# Reshaping a minibinder's interface with FabZ

The target was FabZ, a 3-hydroxyacyl-[acyl-carrier-protein] dehydratase from Alphaproteobacteria, and the binder was a 69-residue minibinder.

Target sequence: MNEINLDYNQILNLIPHRLPFLLIDKVENLIPDKSAIGIKSVTATEPHFAGHFPNYPVMPGVLIVEAMAQTAGCLVSYTEGYGTKKSSDGKLVYFASIDSAKFRKPVRPGEILNLHIEKLRGRGSLWKFSGYAKVNNQTVAECVFSAMIVDAGK

Starting binder: SPSYPTRMVQHLFGLVRLLVKAPGADLDELADFVAGLKRLMERNPSLMTPEDWREVDEAARAVREAQAQ

In silico complex, binder last:
Amino acid sequence: MNEINLDYNQILNLIPHRLPFLLIDKVENLIPDKSAIGIKSVTATEPHFAGHFPNYPVMPGVLIVEAMAQTAGCLVSYTEGYGTKKSSDGKLVYFASIDSAKFRKPVRPGEILNLHIEKLRGRGSLWKFSGYAKVNNQTVAECVFSAMIVDAGK
Amino acid sequence: SPSYPTRMVQHLFGLVRLLVKAPGADLDELADFVAGLKRLMERNPSLMTPEDWREVDEAARAVREAQAQ
């Protein structure tokens, strides 16, 4: 019963990402300061790289990691009261390092990514996350990354 | 100020350079990603700066160097 779900409009208040590079559609099961699940519907019409591969479209691993970071941005921004406060621009996310990344299965149009993000550590603006992406309850990608997450507002 | 597409391009190439160093990276897939994003930039050149084109070249070089190890 402690599940928090964020629709697309709420995401727009939590992070500054916008189309075509805002990748997540909603966030489910957000537990403040702990974890969240970003949801991404992968569609054939997305502009990311019509040339990645014209007869074999596959979502790039780089963008799966980016979608994990956007989910983490929502988790942090929501945890710190952004999105529930007026006049907030949300959080900016800057990758600091990637400890590991594994891409186990290709992700294709018609599939739905479930981007599971767990906070491992957070101190000031420096945060570390464990992420894994699932399609049909099978893990397709994993990443452990650190990011600087700072206020977007000025 | 820089447009959102320009800043996002630089962000993604920075992520490529971090992923090239990560254990388990698929270097061929990273090379394909850089090539694909370059083609997208070529379709929309008015949105790109000289710095963006340098970032593409640097990311491509980083991937090639890692592949050659």

The site combined a hydrophobic surface, including target F21, V62, L63, F95 and I98, with polar groups at target R18, G61 and E66. Binder helix 1 laid L12, L15, V16, L18 and L19 across it, while helix 2 contributed E29, D32 and F33.

Nothing was tested at the bench, and all structures and effects on binding were computed. Each design made one substitution in the incumbent, the best binder up to that point, and was compared with it.

## Positions along the two helices

The first substitution was R43E, and predicted affinity was about the same. Neither arginine nor glutamate at this helix 2 position kept a steady contact with the target, which may explain why reversing the charge mattered so little. The starting binder remained the incumbent.

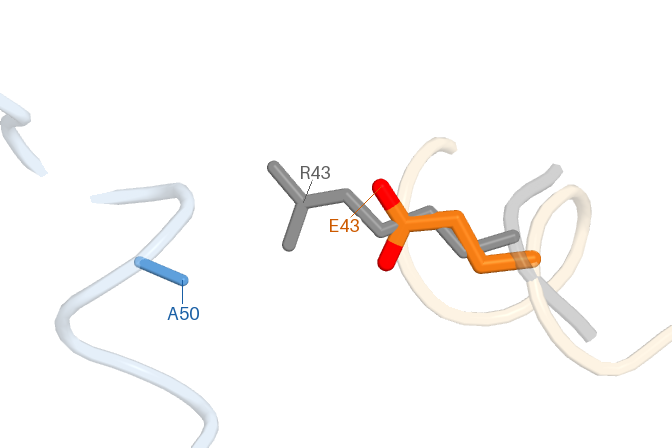
R43E is shown near target A50, with the old side chain gray, the new one orange and the target residue blue. Only one of the repeated predictions is pictured each time, with dashes for its possible hydrogen bonds; the text counts only contacts that most of the models share.

Under V16I, predicted affinity went down. The helix 1 valine had rested against target V62, whereas isoleucine, although larger, only grazed it. New contacts elsewhere, from binder R7 to the target A152 backbone and from binder L40 to target P47, did not compensate. The space apparently suited the smaller side chain.

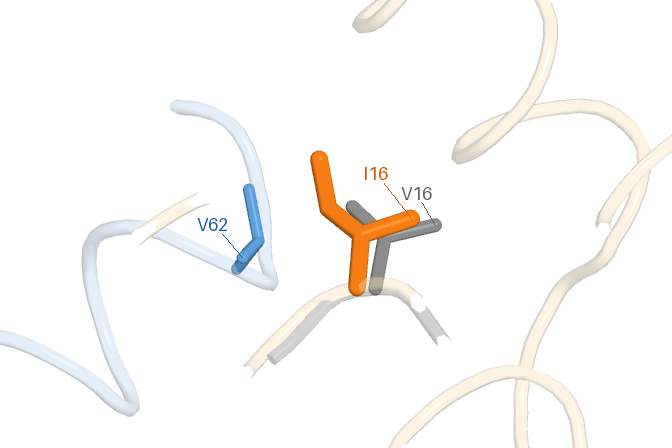
V16I is shown beside target V62.

Versus the incumbent, the L40Y design was probably the stronger binder. Leucine on helix 2 had made no lasting contact, but tyrosine reached target F21. The longer aromatic side chain plausibly covered more of a hydrophobic ring that helix 1 already touched. L40Y was carried forward in the new incumbent.

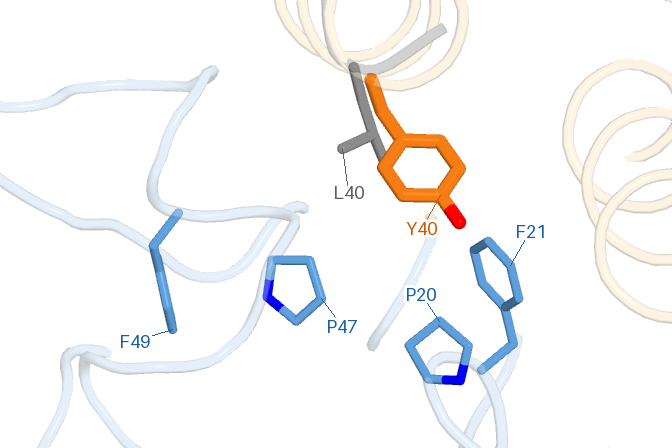
L40Y is shown with target P20, F21, P47 and F49.

## The target surface near G61 and F21

E29V probably left the binder holding the target less tightly. The helix 2 glutamate had hydrogen-bonded to the backbone of target G61, which valine merely brushed. Binder F33 and L37 picked up contacts with target F49, but losing the polar link seemed to matter more.

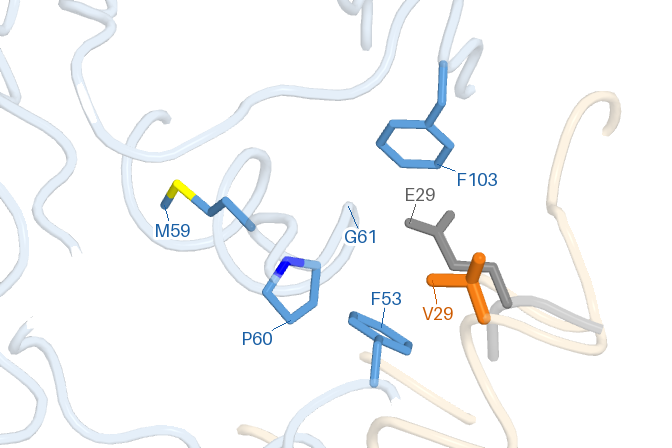
E29V is shown with target F53, P60, G61 and F103.

Next came R7Y, and computed affinity worsened. Arginine on helix 1 had no stable partner, while tyrosine settled against target F21. Binder Y4 also gained target P20, but binder L15 lost target E66. The contacts did not clearly explain the decline, and reaching target F21 with a ring was evidently not enough.

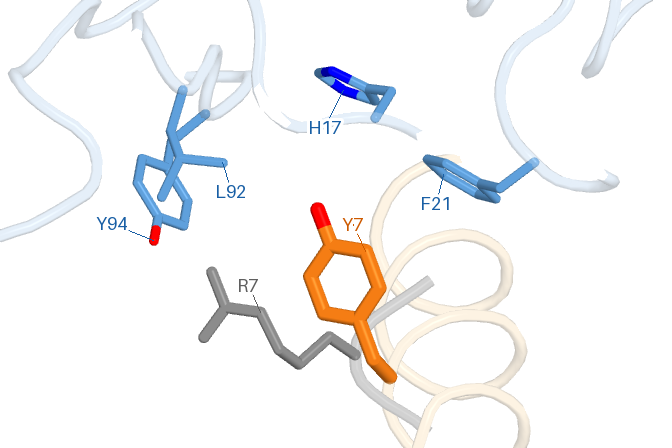
R7Y is shown with target H17, F21, L92 and Y94.

Under E29Y, modelled affinity fell sharply. Tyrosine lay against target H52, F53 and V58 but gave up the hydrogen bond to target G61. As with valine, the missing bond was a likely cause, and fitting a bulky ring among these loop residues may have added to the cost.

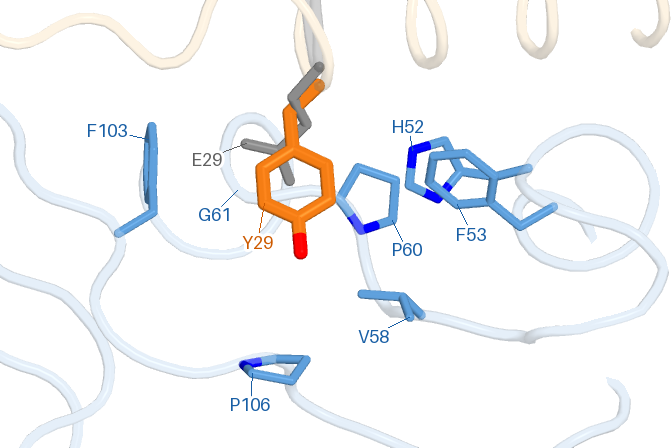
E29Y is shown with target H52, F53, V58 and G61.

## The hydrophobic patch around target V62

Compared with the incumbent, the F33Q design was probably a far weaker binder. The helix 2 phenylalanine had covered target P60, V62 and L63. Glutamine touched target P60 and G61 and hydrogen-bonded to the backbone of target G61 and V62, while binder E29 lost its own bond to G61. The new polar contacts appeared to be poor compensation for that bond and the hydrophobic cover.

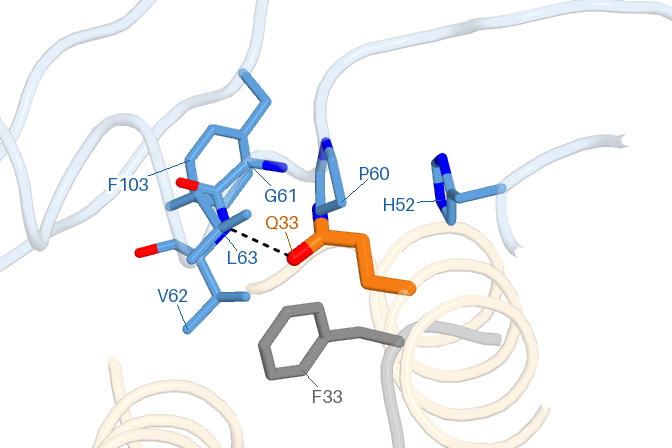
F33Q is shown with target P60, G61, V62 and L63.

L15F probably left the binder gripping the target much less tightly. Phenylalanine on helix 1 met the same target residues as leucine: V62, V65, E66, F95 and I98. Some contacts appeared elsewhere, but binder L12, V16 and F33 lost target L63, V62 and P60, respectively. The ring may have been too large for the space, pushing its neighbours out of position.

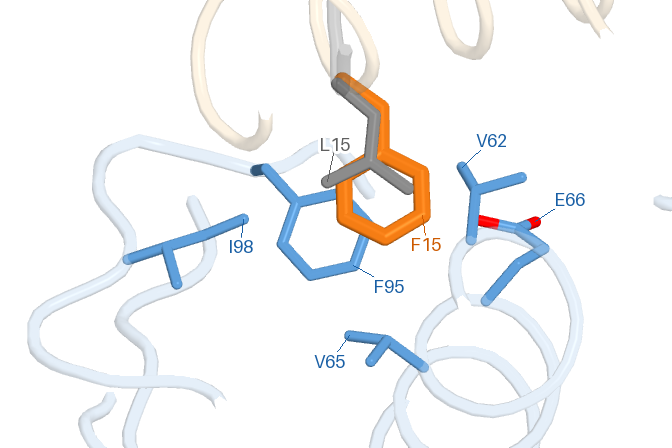
L15F is shown among target V62, V65, E66, F95 and I98.

## Helix 2 and the target surface from A50 to L63

With D32Y, predicted affinity worsened. Aspartate had leaned on target F53, and tyrosine extended that contact to target G51 and H52. The contacts alone did not account for the result, since touching more of the loop brought no benefit.

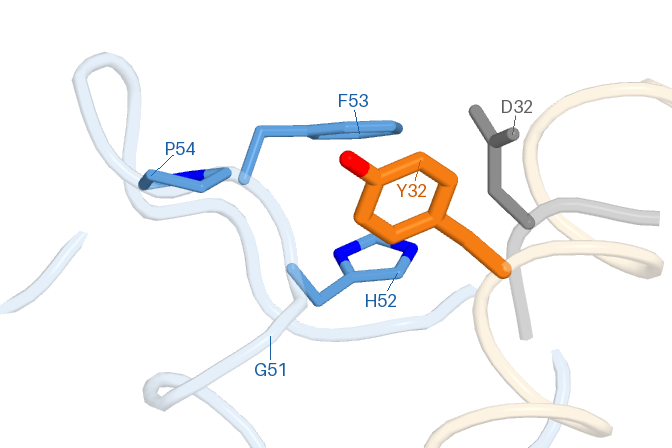
D32Y is shown with target G51, H52, F53 and P54.

Under E29Q, computed affinity held roughly steady. Glutamine kept the hydrogen bond to the target G61 backbone and rested against target P60, while binder L18 lost target A96. This suggested that reach and hydrogen bonding mattered more here than negative charge. The incumbent kept E29.

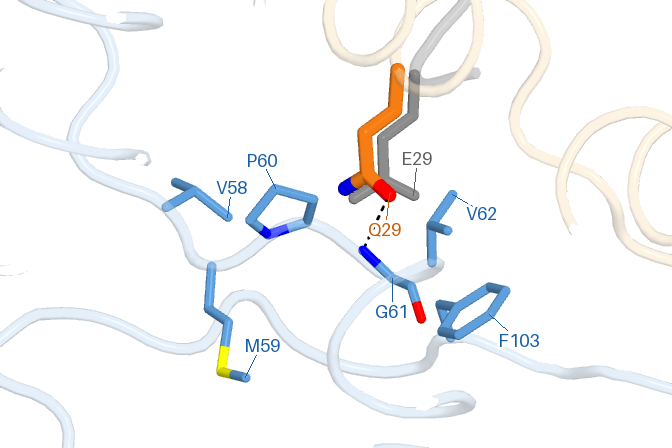
E29Q is shown with target M59, P60, G61 and V62.

Against the incumbent, the E29I design was probably the weaker binder. Isoleucine scarcely reached target G61, and its side chain could not form the hydrogen bond. Binder L18 again lost target A96, but glutamine had tolerated that loss, so the missing bond was the likelier explanation.

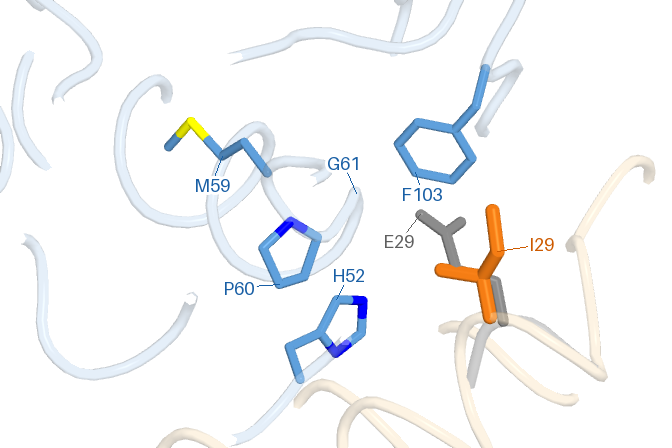
E29I is shown with target H52, P60, G61 and F103.

F33K probably left the binder attached far less tightly. Lysine still lay along target V62 and L63 but lost target P60, and binder L12 and V16 slipped off the same patch, despite gains elsewhere. Together with F33Q, this suggested that the patch favored a broad nonpolar side chain over a flexible one with a polar or charged tip.

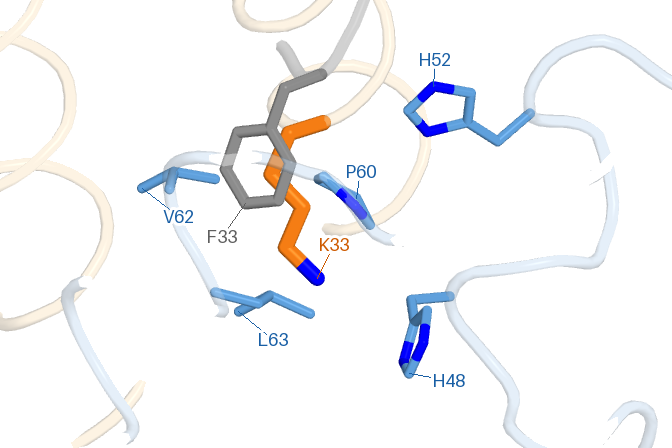
F33K is shown with target H52, P60, V62 and L63.

The next substitution was R39Y, and predicted affinity worsened greatly. In the incumbent, this helix 2 arginine touched target G51 and hydrogen-bonded to its backbone. Tyrosine contacted target A50 instead. Arginine's long, flexible side chain presumably placed a hydrogen-bond donor where the rigid ring could not.

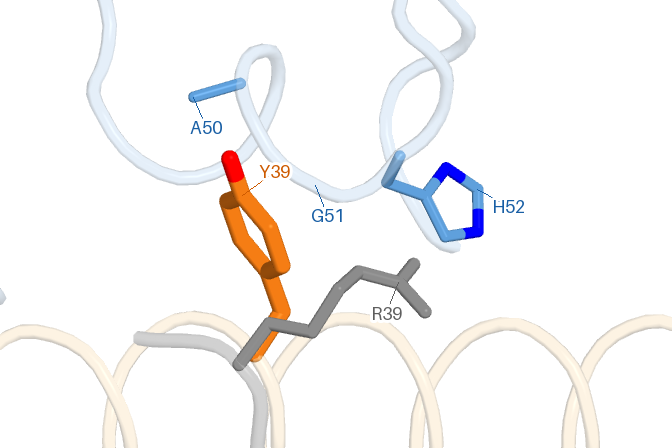
R39Y is shown with target A50, G51 and H52.

## Helix 1 and the loop that follows it

Under P5K, modelled affinity went down. Proline near the start of helix 1 had only skimmed target F21, and lysine made similarly faint contact with target L19 and P20. Binder L37 gained target F49. These changes offered no clear explanation, although proline may have helped to shape the start of the helix.

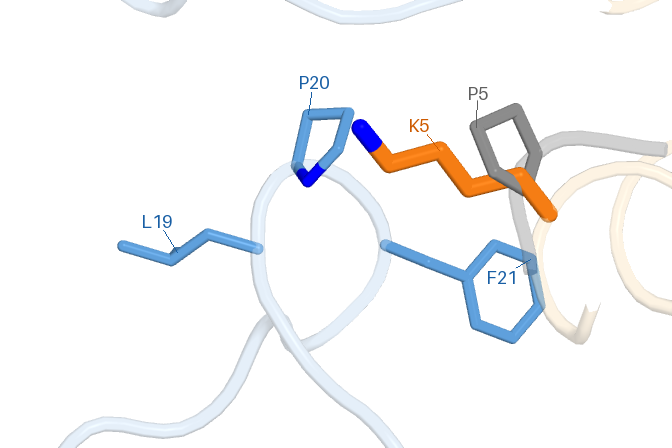
P5K is shown with target L19, P20 and F21.

Versus the incumbent, the A22M design was probably the stronger binder. Alanine in the binder's loop had touched only target I98, whereas methionine stretched along the strand to target S100 and A101 as well. Elsewhere, binder L19 gained target F103 and binder Y40 gained target P20, while binder L12 and L18 lost target L63 and A96. The flexible nonpolar side chain likely covered surface that alanine had left open. A22M joined L40Y in the incumbent.

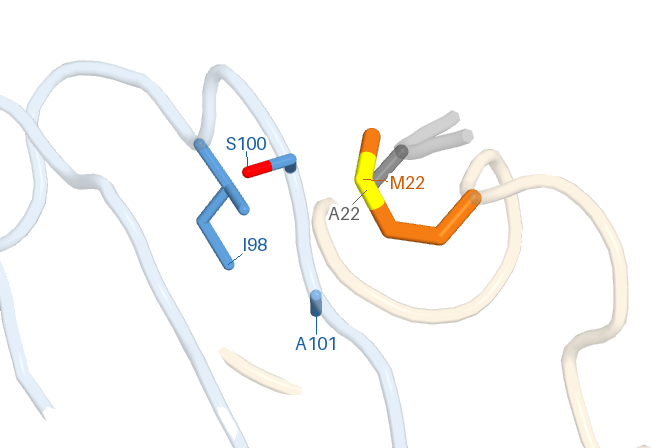
A22M is shown with target I98, S100 and A101.

L15Y probably left the binder holding the target far less tightly. Leucine had nestled among target V62, V65, E66 and F95, but the tyrosine design could not be placed reliably on the target, so its contacts were unknown. As with phenylalanine, excess bulk was a plausible cause, and burying a hydroxyl may have been a further burden.

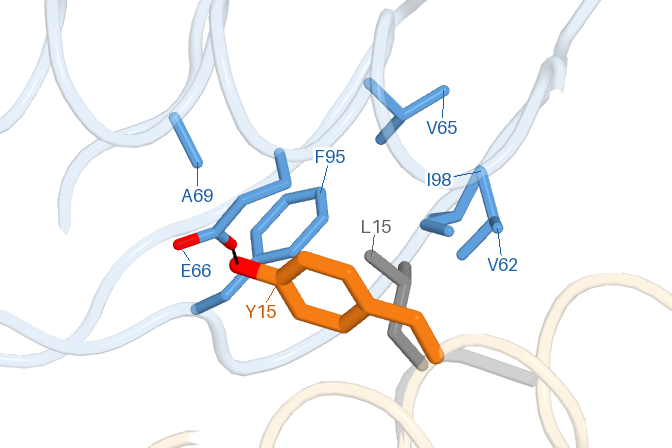
L15Y is shown with target V62, V65, E66, A69, F95 and I98.

## The interface as a whole

The best design carried L40Y+A22M. It was predicted to bind far better than the starting binder, and its interface was modelled with confidence.

Final binder: SPSYPTRMVQHLFGLVRLLVKMPGADLDELADFVAGLKRYMERNPSLMTPEDWREVDEAARAVREAQAQ

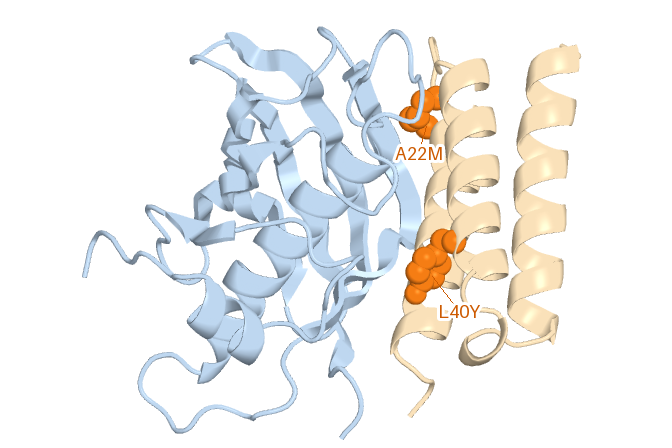
The final complex is shown with the target pale blue, the binder pale orange and the L40Y+A22M side chains as orange spheres.

The predictions favored a closely fitted hydrophobic core around target V62. That meant leucine rather than an aromatic ring at binder position 15, valine rather than isoleucine at 16, and phenylalanine rather than glutamine or lysine at 33. Binder Y4, M8, H11, L12, L18, L19 and L37 also lined the interface but were never varied, so their preferences remained unknown.

Beside that core, the predictions favored long polar side chains able to hydrogen-bond to the target backbone: glutamate or glutamine at binder position 29 for target G61, and arginine at 39. The arginine's bond to target G51 was less certain, as it did not appear in the final complex.

The predicted gains came from enlarging side chains that had made little or no contact, with tyrosine at binder position 40 against target P20 and F21, and methionine at 22 along target I98, S100 and A101. Added size was no general recipe, since tyrosine at binder positions 7 and 32 and lysine at 5 all fared worse. Above all, the predictions disfavored crowding the core, making it polar, or trading a hydrogen bond to the target backbone for bulk.